# Designing a nanobody against a bacterial PIN domain-containing protein

Target, a bacterial PIN domain-containing protein: MYTLDTNAIIYYLNGDKDAVQFLNKILARPVTLYVSAMVEIELFSSKNVSQIELSNIEAILETTFNVPIDSRVARLAAKLRRDFNIKIPDSAIAATALLTNTTLITRNDKDFRKIPDLKLERI

Starting nanobody, numbered sequentially: QVQLQESGGGLVQPGGSLRLSCAASGSISSFAILGWYRQPPGKQREWVATILRSGLIKYADSVKGRFAISRDNAKNTVYLQMNDLKPEDTAVYYCNADTRVAASWGQGTQVTVSS

Computed backbone of the complex, before any changes:
């Protein structure tokens, strides 16, 4: 049903009203949430992140399905990067949403809107 | 699959209090996200409160300051303390435990706030 961008998870954990309302509404339904391995890289790469903050990230990820960046995802991401001039992290995340046929949930939808077949929900 | 059973609902006057309990058939310490939801008459189920395994708590704006979610891992129970109840709080209340694989839901407990 949905693929989560990194900023959707960060805004949820920081208490952003729109992100909290939206994600808790989704958790009330039996829907599959996908997270690209690229999102995990970004979440766990933060410097000076407290142990509490890491535990919060882990809790959210436990409700999701991790999607590896295998050759199929990587080659689609490469095509999106060439065709739409998208940076590597966003191209991997967009490729994940396209291959799972899900709606990408993000705050920063500007670059993603360049991709014509990508379903988006801005939070 | 963990089974959840809500209790503590009932009829209460406006301004009253109720404490809801959600007993789990297994350990709740293994669940990343625990929550309370409610379904008012003729409306869709709406989110009320969430507690993460870390202890991070979030509330819907409509209940903030009046409701308190908590858990007791030793008793495998999640609680919702509801204070200053209003007629618009009338609903069936559900507890939820969410994991990567599937969400578990209870059967619900009715809360009616009426004079």
């Amino acid at each position: 049903m949905y693929t989560l961008d990194t900023n959707a998870i960060i805004y949820y954990l920081n208490g952003d009203k729109d992100a909290v309302q939206f994600l808790n509404k989704i958790l009330a339904r039996p829907v599959t949430l996908y997270v690209s391995a690229m999102v995990e890289i970004e979440l766990f790469s933060s410097k000076n992140v407290s142990q509490i903050e890491l535990s919060n990230i882990e809790a959210i990820l436990e409700t999701t399905f991790n999607v590896p960046i295998d050759s199929r995802v990587a080659r689609l991401a490469a095509k999106l990067r060439r065709d739409f001039n998208i940076k590597i992290p966003d191209s991997a995340i967009a490729a994940t949403a396209l291959l799972t046929n899900t709606t990408l949930i993000t705050r920063n939808d500007k670059d993603f809107r360049k991709i014509p077949d990508l379903k988006l929900e801005r939070i | 699959q963990v089974q959840l059973q809500e209790s503590g609902g009932g009829l209460v006057q406006p301004g009253g209090s109720l404490r809801l309990s959600c007993a789990a058939s297994g350990s709740i310490s293994s669940f990343a996200i625990l929550g309370w939801y409610r379904q008012p008459p003729g409306k869709q189920r709406e989110w009320v409160a969430t507690i993460l395994r870390s202890g991070l708590i979030k509330y819907a704006d409509s209940v903030k300051g009046r409701f308190a979610i908590s858990r007791d891992n030793a008793k495998n129970t999640v609680y919702l303390q509801m204070n200053d109840l209003k007629p618009e709080d009338t609903a069936v209340y559900y507890c939820n435990a969410d994991t990567r694989v599937a969400a578990s839901w209870g059967q619900g407990t009715q809360v009616t706030v009426s004079s």

All structures and outcomes here are computed rather than measured, with each effect judged by comparing predicted interfaces.

## Design 1: R53->G and L56->S

What happens when two of the binder's CDR2 side chains shrink?

Result: The design scores far below the starting nanobody. Binder R53 loses the charge that paired with target E62, L56 loses the side chain that lay against target N56, and no reliable pose emerges. Either mutation could be responsible.

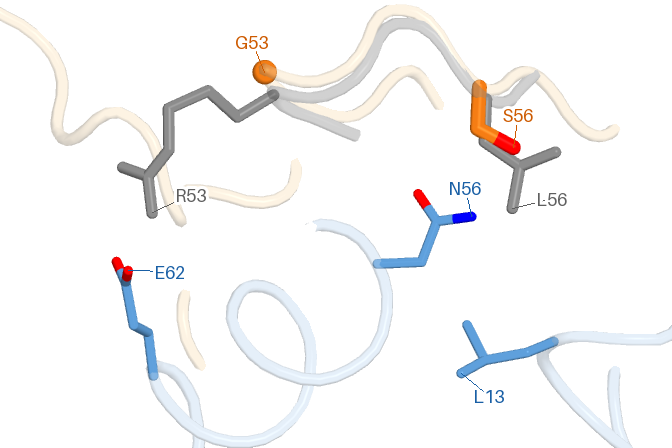
R53->G and L56->S overlaid on the earlier pose, with old side chains gray, new ones orange, and target L13, N56 and E62 blue. Each close-up shows one of several predicted models, with close polar atoms joined by dashes; the text counts only contacts that most of the models share.

## Design 2: R53->Y

Can an aromatic ring stand in for this arginine?

Result: It is predicted to bind far worse. Tyrosine cannot reproduce the salt bridge to target E62, but the binder's placement is too uncertain to separate lost charge from poor fit.

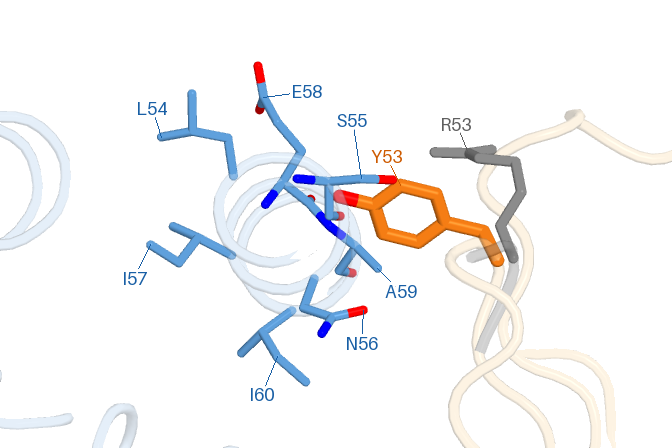
R53->Y overlaid on the earlier pose, near target S55, N56 and A59.

## Design 3: T50->V and R53->Q

What about glutamine there, with valine earlier in CDR2?

Result: The pair is expected to reduce affinity greatly. Valine lacks the hydroxyl that bonded to target N24, and glutamine lacks the charge that attracted target E62. Both losses may matter, though no dependable pose confirms this.

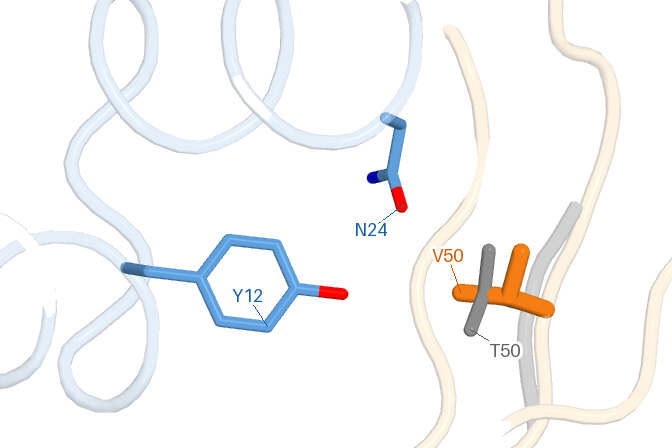
T50->V overlaid on the earlier pose, near target Y12 and N24.

## Design 4: S30->F and L56->F

How does phenylalanine fare in both CDR1 and CDR2?

Result: This design scores far below the running best. Binder S30 only grazed target E62, while L56 rested on target N56. The rings may be too bulky, but the model cannot place this variant with confidence.

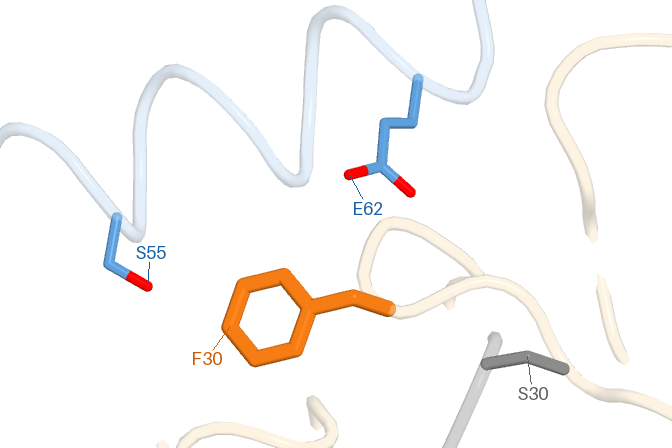
S30->F overlaid on the earlier pose, near target S55 and E62.

## Design 5: S30->V and R53->K

Is lysine interchangeable with arginine when CDR1 also takes a valine?

Result: The variant is predicted to bind worse, with an uncertain pose. Both original residues met target E62. Lysine keeps the charge but may lack the reach, and valine's share is unknown.

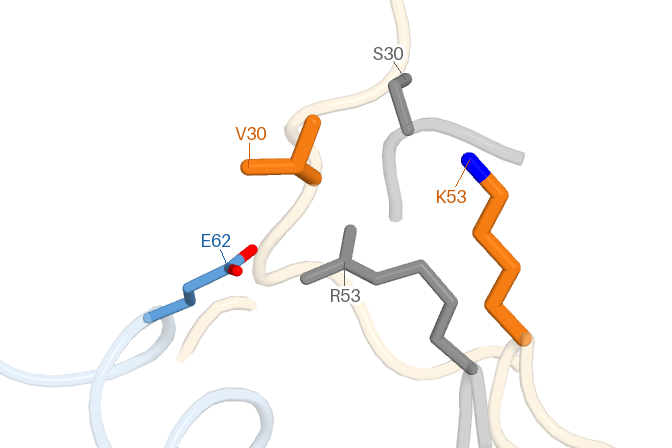
S30->V and R53->K overlaid on the earlier pose, near target E62.

## Design 6: R53->S and K58->N

What if two positive CDR2 residues become small and neutral?

Result: The design scores about level with the running best and is not kept. Binder S53 merely brushes target A59, without the salt bridge to E62. Binder N58 keeps target V20 but loses Y12. New packing, of binder S54 on target N56 and binder L56 on target L13, may compensate, so the salt bridge does not appear indispensable.

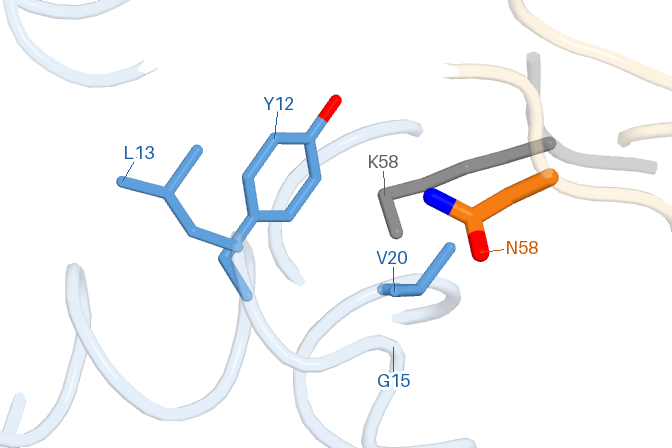
K58->N beside target Y12, L13, G15 and V20.

## Design 7: S54->F and R100->S

What follows from adding bulk in CDR2 and removing it in CDR3?

Result: These mutations are expected to reduce affinity sharply. Binder S54 hydrogen-bonded to target N56, while R100 lay along target E62, T64 and F65 and bonded to the T64 backbone. No trustworthy pose shows which change costs more.

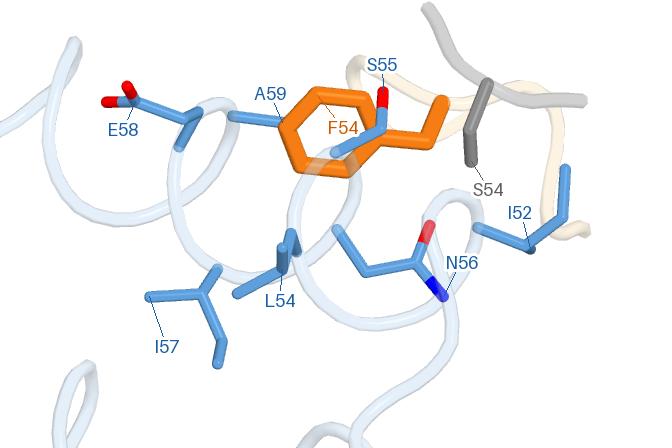
S54->F overlaid on the earlier pose, near target I52, S55 and N56.

## Design 8: D98->L

How does replacing a CDR3 acid with leucine turn out?

Result: It is predicted to bind better and becomes the running best. Binder D98 sat against target T63, whereas L98 meets target L27, and binder S54 adds packing on target N56. A hydrocarbon side chain probably suits that helical leucine better than a charge does.

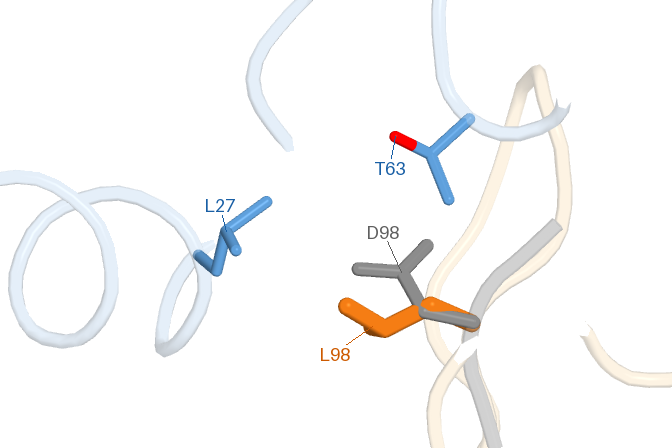
D98->L beside target L27 and T63.

## Design 9: T99->N and A103->N

With L98 in place, what do two CDR3 asparagines do?

Result: They are expected to enhance affinity, and both carry forward. Binder position 99 goes from grazing target E62 and T63 to grazing only E62. Position 103, previously without a steady partner, skims target L27 through P30. Binder R100 picks up packing on target E62, while S54 loses its packing on target N56. These small shifts do not clearly explain the gain.

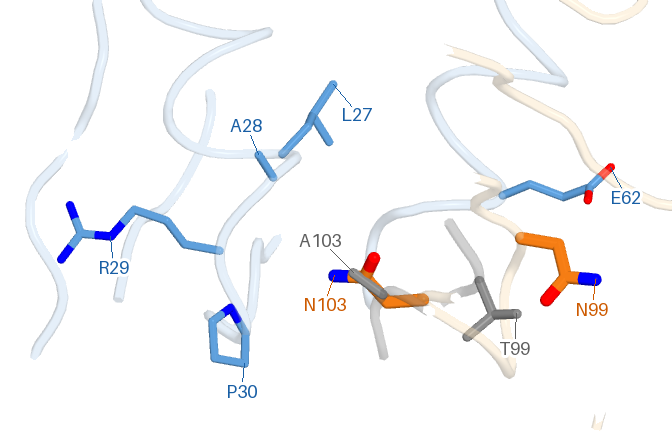
T99->N and A103->N beside target L27 through P30 and E62.

## Design 10: L56->Y

What does tyrosine alone do at this CDR2 position?

Result: The design scores far below the running best. Binder Y56 keeps target N56 and adds packing and a backbone hydrogen bond with target L13. However, binder K58 loses its packing on target Y12 and its bonds to the Y12 and L13 backbone. The ring seems to win its contacts at a neighbour's expense.

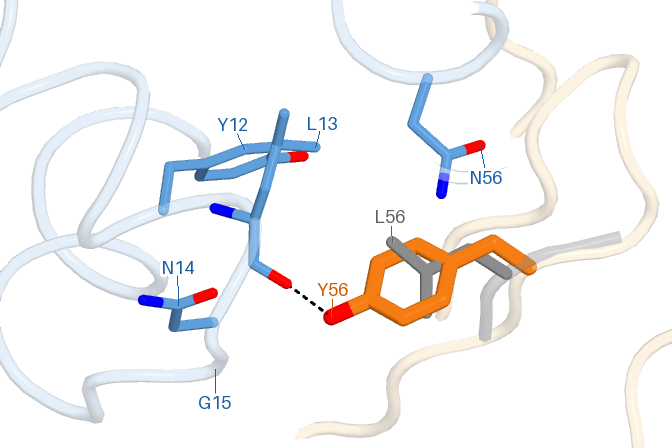
L56->Y beside target Y12, L13 and N56.

## Design 11: R53->H

Can histidine serve in place of the CDR2 arginine?

Result: It is predicted to bind worse. Binder H53 rests on target A59 instead of pairing with E62, and binder L52 loses target N56. New packing by binder S54 on N56 and a bond from binder N103 to the target R29 backbone apparently fall short of compensating.

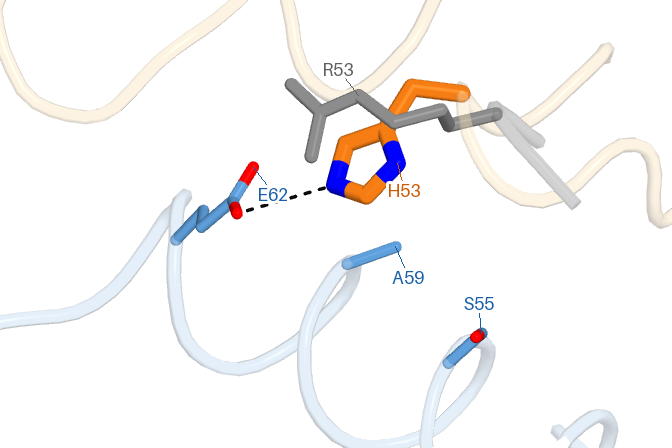
R53->H beside target S55, A59 and E62.

## Design 12: A32->V and I33->V

How much do two modest size changes in CDR1 matter?

Result: They are expected to reduce affinity substantially, and no convincing pose remains. Binder A32 fitted against target A59 and E62, and I33 against T63. Valine might crowd the first site, underfill the second, or both.

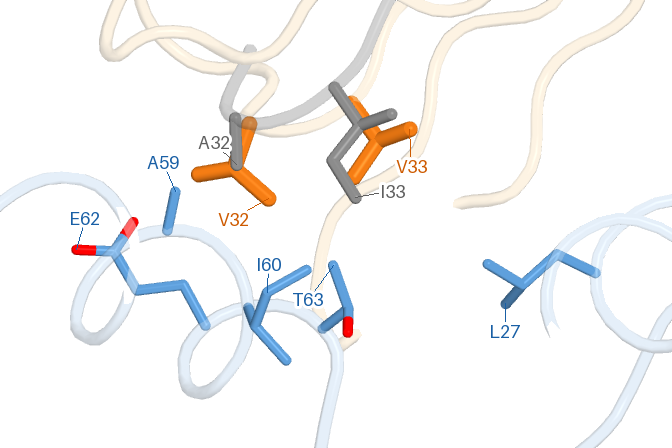
A32->V and I33->V overlaid on the earlier pose, near target A59, E62 and T63.

## Design 13: L56->T and A102->E

What comes of threonine in CDR2 and glutamate in CDR3?

Result: This design scores above the running best and replaces it. Binder T56 hydrogen-bonds to target N56, where leucine only packed. Position 102 has no steady target contact before or after. Matching a hydroxyl to an amide is a plausible explanation, although neither mutation is tested alone.

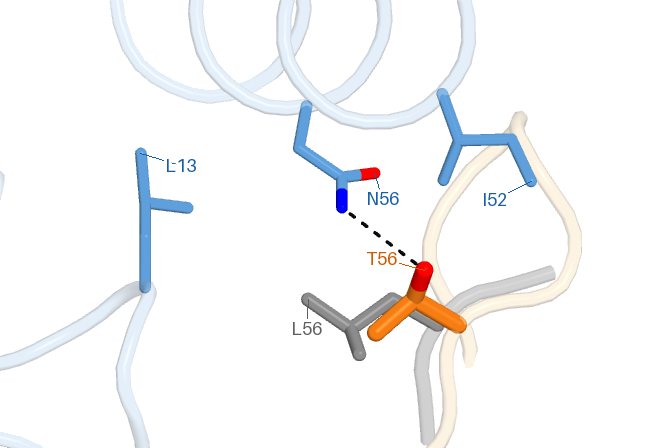
L56->T beside target L13, I52 and N56.

## Design 14: T50->A and S54->E

What if two CDR2 hydroxyl residues give way to alanine and glutamate?

Result: The nanobody is predicted to bind far worse, in a different pose. Binder position 50 leaves its light contact with target Y12 and N24 for target I52. Binder E54 finds no steady partner, whereas serine bonded to target N56. The original pair may help set the orientation.

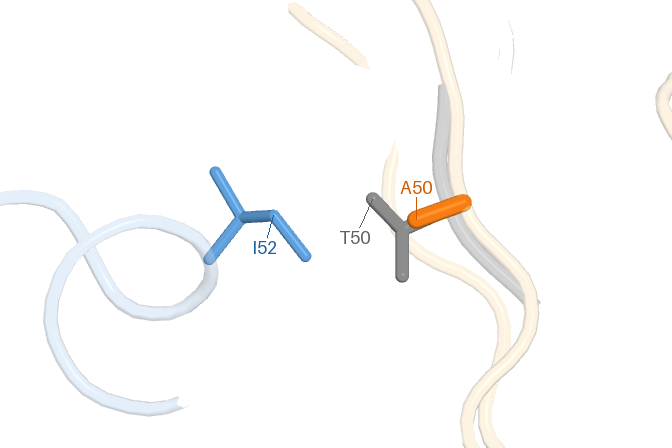
T50->A near target I52, with the old binder overlaid on the new pose.

## Design 15: T50->I and K58->R

How do two larger CDR2 side chains compare?

Result: They score below the running best. Binder I50 presses on target N24, which threonine only brushed. Binder R58 keeps target V20 but trades Y12 for packing on G15 and a bond to the L13 backbone. Losing Y12, or setting a hydrocarbon against an amide, could explain the decline.

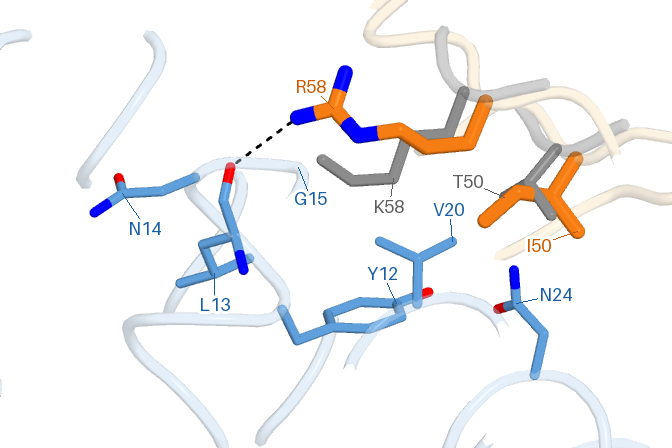
T50->I and K58->R beside target Y12, L13, G15, V20 and N24.

## Design 16: I33->M and T50->Q

What do longer, flexible side chains do in CDR1 and CDR2?

Result: Together they are expected to enhance affinity, giving a new running best. Binder M33 extends beyond target T63 to Y12, L27 and I60. Binder Q50 turns faint contacts with target Y12 and N24 into hydrogen bonds. Methionine plausibly fills a hydrophobic patch while glutamine satisfies nearby polar groups, but their contributions cannot be separated.

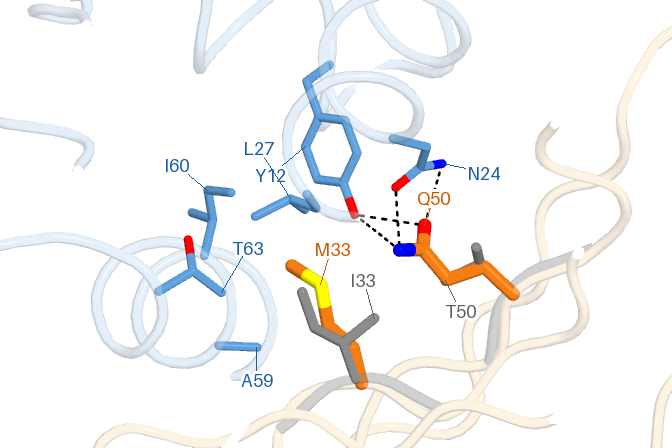
I33->M and T50->Q beside target Y12, N24, L27, I60 and T63.

## Design 17: K58->Q

What does a neutral amide do in place of the CDR2 lysine?

Result: It is predicted to bind worse. Binder Q58 keeps target V20 and the bond to the Y12 backbone, and adds hydrogen bonds to target Y12 and N24. Lysine's packing on Y12, or its charge, may be worth more than those extra bonds.

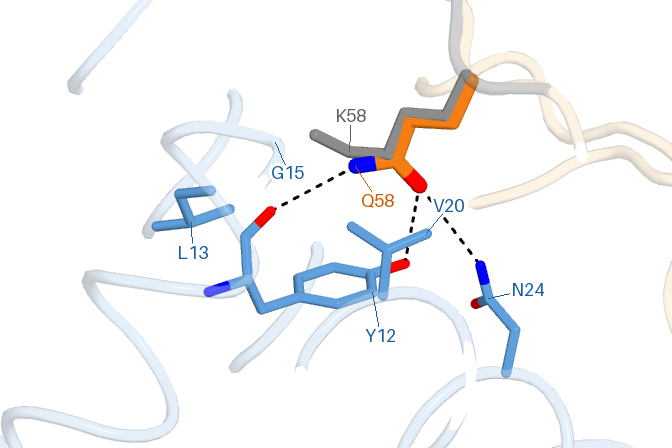
K58->Q beside target Y12, V20 and N24.

## The overall best: I33->M, T50->Q, L56->T, D98->L, T99->N, A102->E and A103->N

Design 16 is predicted to bind far better than the starting nanobody, with a confidently modelled interface.

Its sequence: QVQLQESGGGLVQPGGSLRLSCAASGSISSFAMLGWYRQPPGKQREWVAQILRSGTIKYADSVKGRFAISRDNAKNTVYLQMNDLKPEDTAVYYCNALNRVENSWGQGTQVTVSS

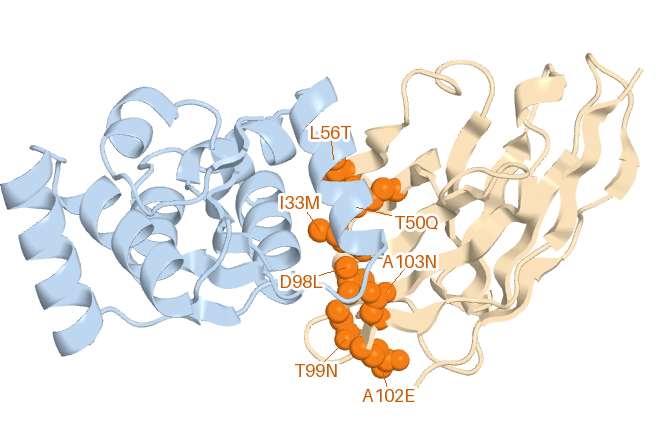
The final complex, with the target pale blue, the binder pale orange and the mutated side chains as orange spheres.

## What does this target want from a binder?

The predictions favor hydrophobic side chains against the target's helical patch around L27, I60 and T63, supplied by binder M33 and L98, with a small A32 beside target A59. They favor polar partners for the target's polar groups: binder Q50 for Y12 and N24, and binder S54 and T56 for N56. Several of these preferences rest on paired mutations.

Binder R53, pairing with target E62, and K58, lying against target Y12 and V20, outscore every single replacement tried, although one joint replacement breaks even. The untested framework also supplies contacts: binder Y37, W47 and W105 cover target V20, N24 and A28, and binder D61 pairs with target K17.

The predictions disfavor aromatic rings at binder positions 53 and 56 and, on paired evidence only, large residues at 54 and valines at 32 and 33. They also caution against gaining hydrogen bonds at the cost of existing packing on target Y12.